A minibinder against a pyridoxamine 5'-phosphate oxidase N-terminal domain protein

The target is a pyridoxamine 5'-phosphate oxidase N-terminal domain-containing protein from Actinomycetes, and the binder is a 90-residue miniprotein.

Target sequence: MSVPTEIARARYATVTTYRRDGRPVPTPVGLVADGDELFVLTQRDSGKVKRIRNNAEVTVTPCDMSGRIAVGAPTVPGRARLLDRAETARVRRLMSRRYPISRLVFGFDLLFGRRDRRVGIAIAL

Starting binder: SEPKIVVTIVKALGREYILVTTTKGADETAIALFFFFVEEVYKAKSLEELEKVVLQFKEYVGHYAGPPPPILQDLINLLDKIVEEFRAED

Predicted complex (target, then binder):
Amino acid sequence: MSVPTEIARARYATVTTYRRDGRPVPTPVGLVADGDELFVLTQRDSGKVKRIRNNAEVTVTPCDMSGRIAVGAPTVPGRARLLDRAETARVRRLMSRRYPISRLVFGFDLLFGRRDRRVGIAIAL
Amino acid sequence: SEPKIVVTIVKALGREYILVTTTKGADETAIALFFFFVEEVYKAKSLEELEKVVLQFKEYVGHYAGPPPPILQDLINLLDKIVEEFRAED
Repeated sequence: MSVPTEIARARYATVTTYRRDGRPVPTPVGLVADGDELFVLTQRDSGKVKRIRNNAEVTVTPCDMSGRIAVGAPTVPGRARLLDRAETARVRRLMSRRYPISRLVFGFDLLFGRRDRRVGIAIAL
Repeated sequence: SEPKIVVTIVKALGREYILVTTTKGADETAIALFFFFVEEVYKAKSLEELEKVVLQFKEYVGHYAGPPPPILQDLINLLDKIVEEFRAED
């Protein structure tokens, strides 16, 4: 497993994506580690998805649910890729096992026919 | 669709609170989540249960909402105040 332990155990991390001009955009996200990668679910039409399509380079910093970063928290570079439908479904299952309450969001998405509104992101560190 | 004002009564441990918020920035899932947790707050029978519900709501919002829309953030703010009120008594 190549994912640093502090990041692998984190519930949340700030994923920093970059604008075309190089300016960083930090966004807190929930994450789950599996194998050598980190996985995130986010809205397909979000700014972070647009930025990853343009520039797959990201950084990952553990944070609390509000995005607050402790002094001395590690920041690790990574490379993000957007996941297809089957891969995203696998991430939903991972999230549901790690964070059982996530089933509420996925259930409501299913109820409203909005499951395709969320996309998985894999981050290789 | 057009943002709406939402007025709801939040009932926690026998007290009632009026929450006025907006659907601005919220999709159907966020609105459903709001009302689901309003009901879970009502069901809580003790401060410990209420704190657990509030923690679950916050984890959920933080995990999947990104920057939360007002309808979720306003509920978080109210629930924090309610928990603080009960903790401060005695």

The target's site combines a largely hydrophobic helical stretch, from I101 to F112, with strand residues such as Y12, V29 and Q43 and loops bearing R11, M65 and R114. The binder meets it with two helices. Structures and effects on binding all come from a prediction model, so they are plausible estimates rather than measurements. Each candidate carries mutations in the binder and is compared with the template, the best design up to that point.

F36I+K58L+Y64L is computed to be unfavorable. In the template, F36 rests on target L104, K58 lies against target M65, and Y64 hydrogen-bonds to target S102 while touching V105 and F106. The candidate gives up two aromatic rings and has no reliable pose, so no single mutation can be blamed.

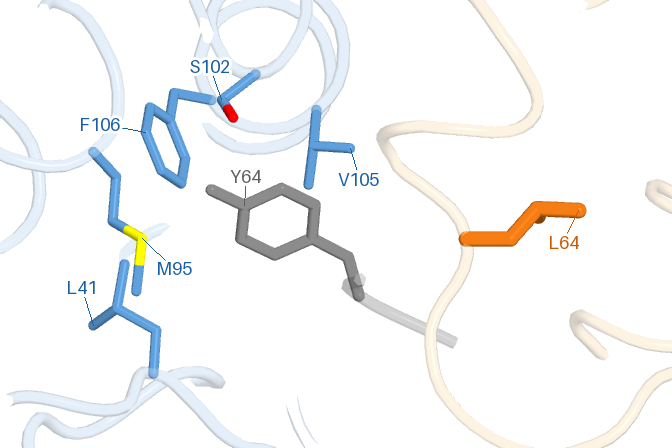
Y64L overlaid on the template's pose near target S102, V105 and F106, with the old side chain gray, the new one orange and target residues blue. The close-ups each come from a single predicted structure, whose polar contacts are dashed; the discussion ignores those that don't recur across predictions.

E59R is also computed to be unfavorable. Binder E59 forms a salt bridge with target R11. The variant cannot be placed with confidence, but reversing the charge probably turns attraction into repulsion.

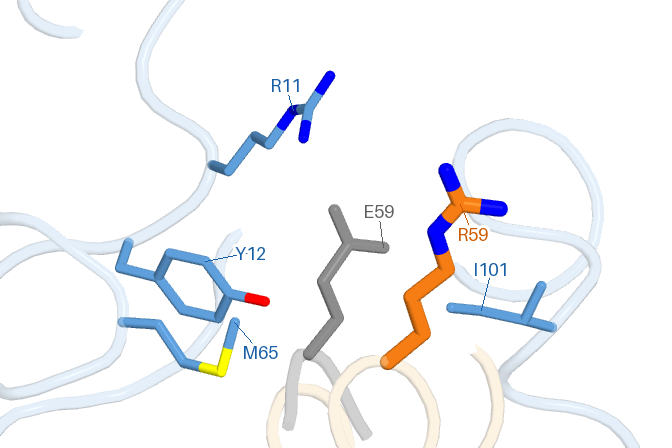
E59R beside target R11 and Y12.

For D27N, the computed effect is unfavorable. This binder loop residue only grazes target Q43 and R118, and the candidate's position is uncertain, so the contacts do not explain the loss.

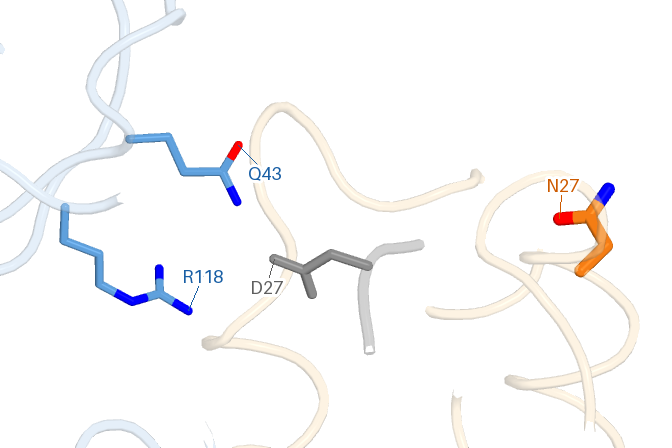
D27N overlaid on the template's pose near target Q43 and R118.

Y64W is computed to be unfavorable. Tryptophan keeps an aromatic surface but is bulkier and lacks tyrosine's hydroxyl. It may fit poorly beside target S102, though no dependable pose confirms this.

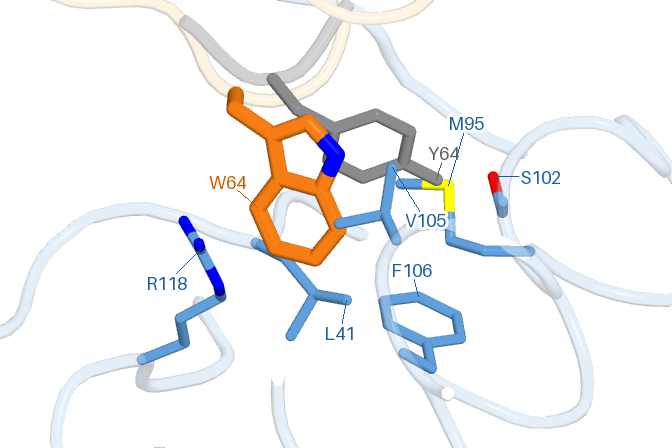
Y64W near target S102, V105 and F106.

The combination T29M+K58L+Y64R is computed to be unfavorable. Binder T29 touches target F108 and hydrogen-bonds to D109, a bond methionine cannot donate. The ring at binder position 64 goes too, and the unsettled pose leaves these effects entangled.

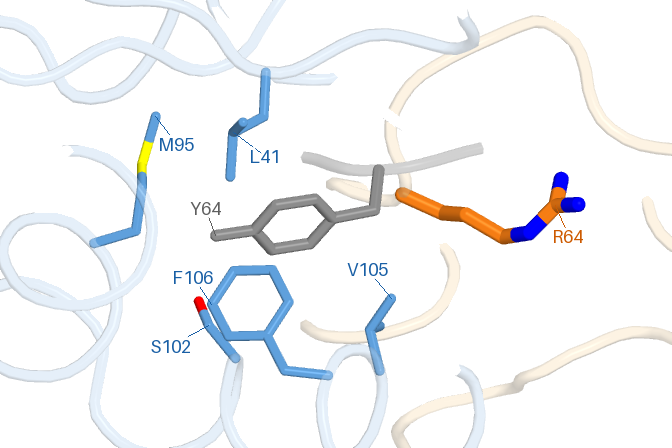
Y64R overlaid on the template's pose near target S102, V105 and F106.

H63M is computed to be unfavorable. The binder's histidine sits against target Y12, G30 and Y99, whereas the methionine variant finds no convincing placement. In this template, a flexible chain may substitute poorly for the flat ring.

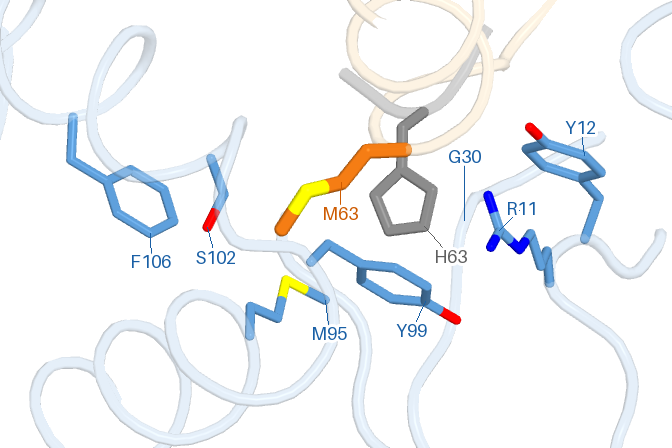
H63M among target Y12, G30 and Y99.

With L33V+E59V+Y60E, the computed result is unfavorable. The mutations shorten a binder leucine that meets target L104 and F108, remove the charge paired with target R11, and put an acid where Y60 meets target V105. Any could contribute, and the new arrangement is unresolved.

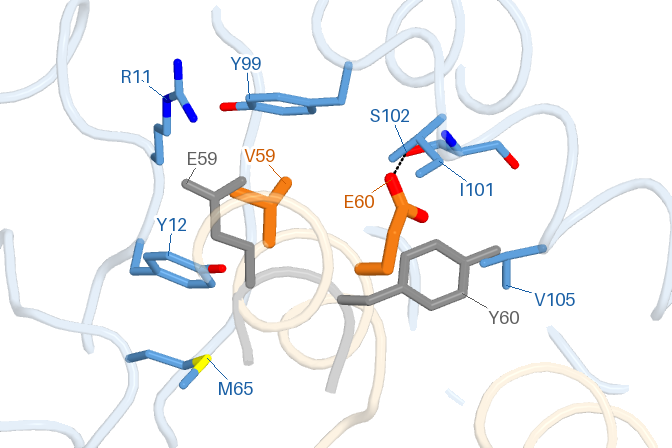
Y60E and E59V near target R11, I101 and V105.

E28D+E59D+Y64H is computed to be about neutral. Binder D28 still touches target F112 but loses the salt bridge to R114. D59 keeps the bridge to target R11 and adds a hydrogen bond to Y12, while H64 retains the tyrosine's contacts and gains a backbone hydrogen bond to target R118. Gains and losses may cancel, and the starting design remains the template.

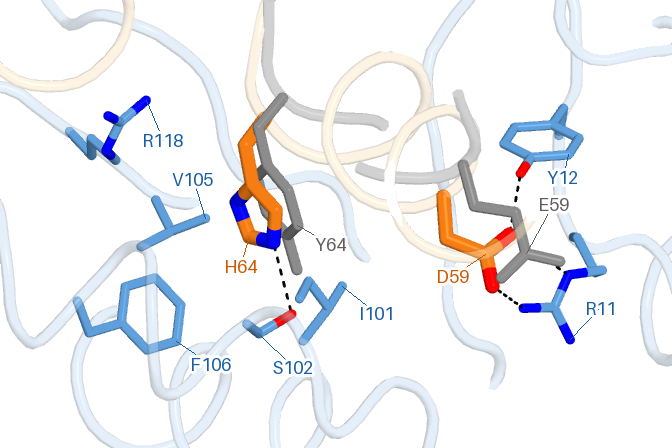
Y64H and E59D with target R11, Y12, S102 and R118.

Y60A is computed to be strongly favorable and becomes the template. The tyrosine lies against target V105, whereas the alanine touches target I101. The neighbors rearrange: binder H63 leaves target Y12 for S102, Y64 loses its hydrogen bond to that serine, and E59 loses its salt bridge. Binder T29 gains a hydrogen bond to the backbone of target D109. A large gain despite these losses suggests that the ring crowds the interface, and that a methyl group lets the helices settle together.

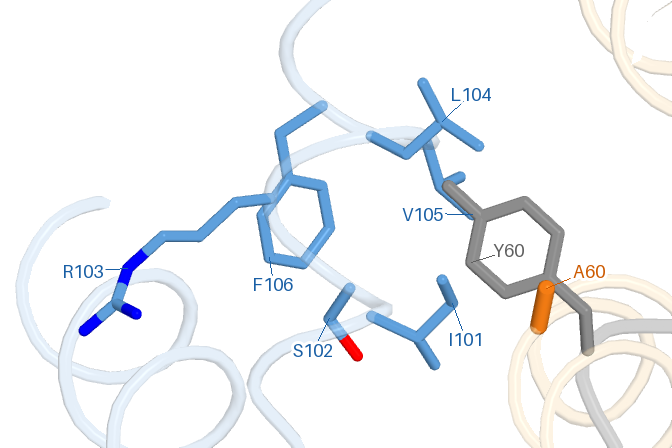
Y60A against target I101 and V105.

On this template, A32D is computed to be strongly unfavorable. Binder A32 nestles against target F108 and F112. The candidate has no trustworthy pose, plausibly because a carboxylate would have to shed water between two rings that offer it no polar partner.

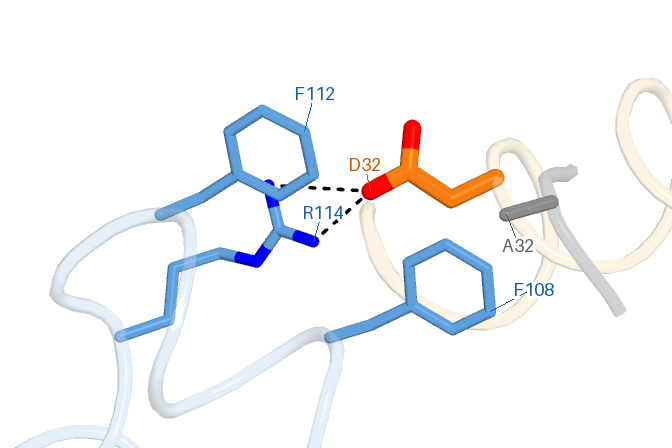
A32D beside target F108 and F112.

H63M, now alongside A60, is computed to be unfavorable. Here the histidine hydrogen-bonds to target S102 and touches V105 and F106. Methionine instead meets target M95, Y99 and S102 without that bond, and binder T29 loses its bond to the target D109 backbone. The new packing apparently does not repay these losses.

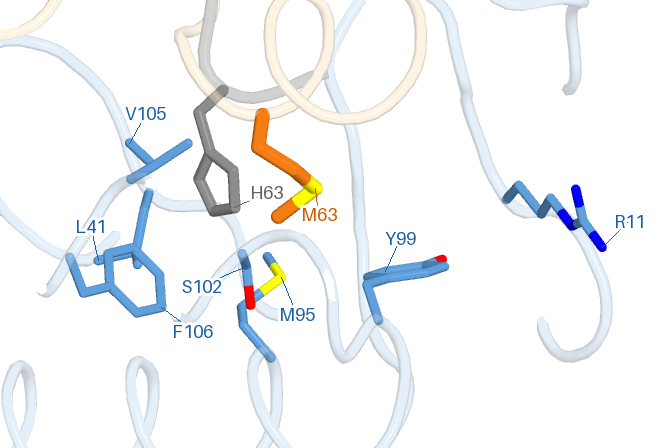
H63M with target M95, Y99, S102 and F106.

The computed effect of T29L+E59M+A60I is strongly unfavorable. Leucine cannot reproduce the hydrogen bonds from T29 to target D109, methionine removes the acid near target R11, and isoleucine restores bulk beside target I101. Renewed crowding is one possible cause, but the pose is uncertain and no mutation is isolated.

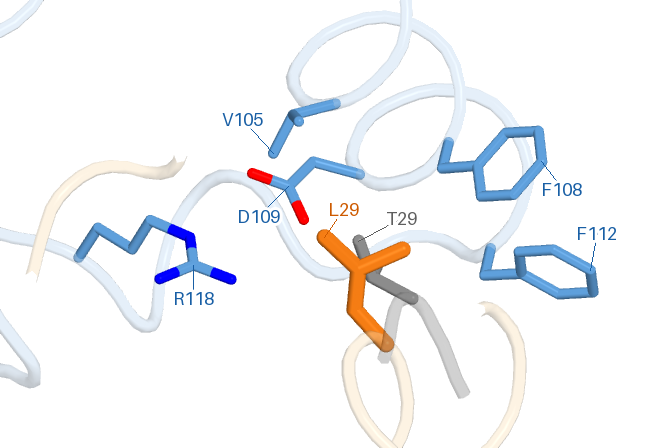
T29L near target V105, F108 and D109.

F36M+F37Y+E59Y is computed to be unfavorable. Binder M36 keeps the contacts with target L104 and F108, but Y37 only brushes target L104, where F37 packs. Y59 lies along target R11 without offering a countercharge. Looser hydrophobic packing or the missing acid could be responsible.

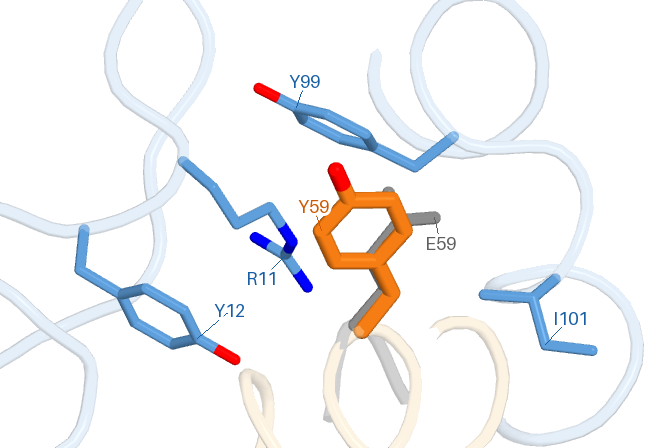
E59Y beside target R11 and Y12.

D27E is computed to be strongly unfavorable. Binder D27 sits near the like charge of target D109, and a longer acid might worsen the repulsion. With no credible pose, however, the size of the loss is unexplained.

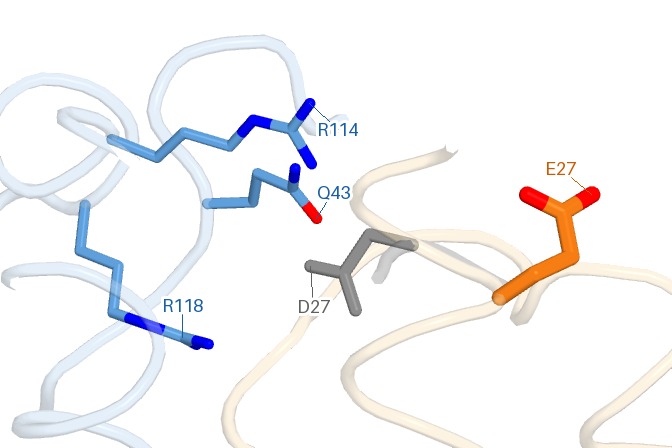
D27E near target Q43, R114 and R118.

G62I is computed to be strongly favorable and is carried forward. Glycine scarcely reaches target R11, Y12 and G30, whereas isoleucine packs against Y12 and V29, probably filling vacant space over the strands with nonpolar surface. It may also steady the binder's helix, since glycine is a poor helix former. Nearby, binder E59 regains its salt bridge to target R11 and both touches and hydrogen-bonds to Y12. Binder D27 is no longer close to target D109, although T29 loses its bond to that residue's backbone.

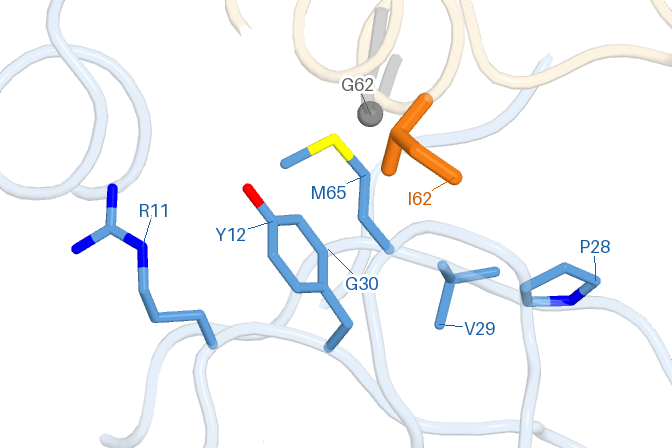
G62I with target Y12, V29 and G30.

For E28P+Y64K+A65G, the computed outcome is unfavorable. Proline keeps contact with target F112 but forfeits the salt bridges from E28 to target R114 and R117. K64 touches target V105 and retains the backbone hydrogen bond to R118, but not the one to Q43. G65 loses alanine's hold on target T42. The cost may be spread over several lost polar contacts.

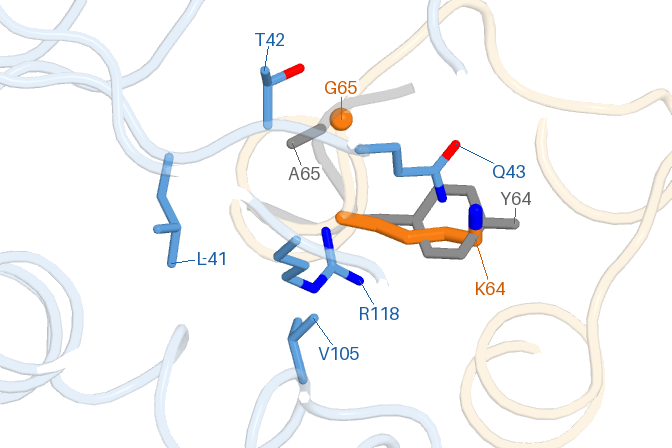
Y64K and A65G near target T42, Q43 and R118.

L55D+H63M+A65G is computed to be favorable, and all three mutations enter the template. Binder D55 lies against target M65, which the leucine hardly reaches. M63 keeps the histidine's contacts with target Y99 and S102 but not M95, and the backbone hydrogen bond at binder position 65 moves from target T42 to Q43. Binder F37 and A60 gain contact with target I101, and E59 with target Y99. H63M and A65G both appear in unfavorable candidates above, so their effects may depend on their surroundings, and none of the three can claim the gain alone.

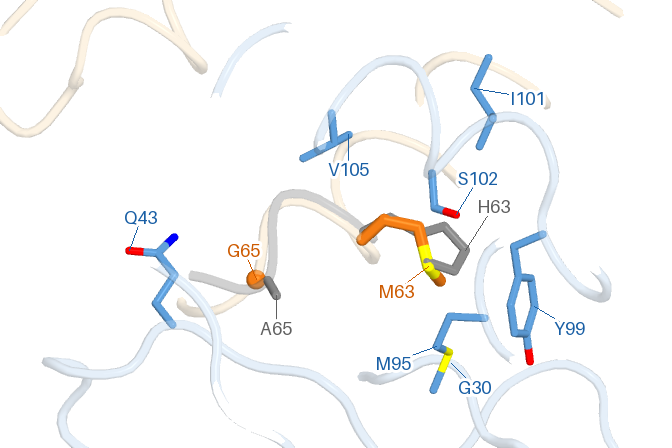
H63M and A65G with target Q43, Y99 and S102.

D55N is computed to be essentially neutral, and the template keeps D55. Both side chains rest on target M65, which suggests that this contact does not need a charge.

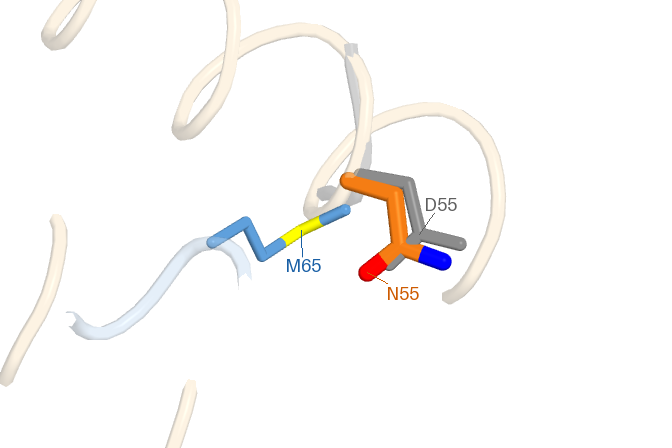
D55N beside target M65.

The best design overall carries L55D+Y60A+G62I+H63M+A65G. Its interface is modelled with confidence, and it is predicted to bind far better than the start.

Final binder: SEPKIVVTIVKALGREYILVTTTKGADETAIALFFFFVEEVYKAKSLEELEKVVDQFKEAVIMYGGPPPPILQDLINLLDKIVEEFRAED

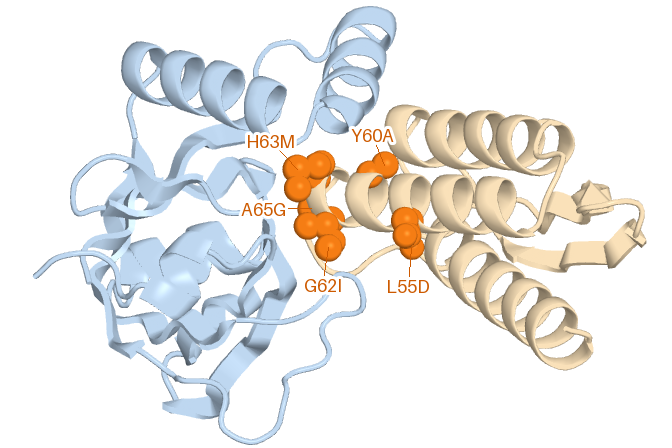
The final complex, with the target pale blue, the binder pale orange and side chains that differ from the start as orange spheres.

The predictions favor a binder whose first helix covers target I101, L104, V105, F108 and F112 with nonpolar side chains: a small A32, then L33, F36 and F37. Polar residues border this patch, with binder T29 hydrogen-bonding to target D109, and binder D27 and E28 pairing with target R117 and R114. On the second helix, the clearest preferences are a small residue at 60, facing target I101, and a branched hydrophobic one at 62, over target Y12 and V29. An acid at 59 suits target R11, while binder positions 64 and 65 make backbone hydrogen bonds around target Q43. Position 55 accepts aspartate or asparagine, and the choice at 63 appears to depend on context. The predictions disfavor an acid at 32, arginine at 59, a bulky ring at 60, and even conservative replacements of D27.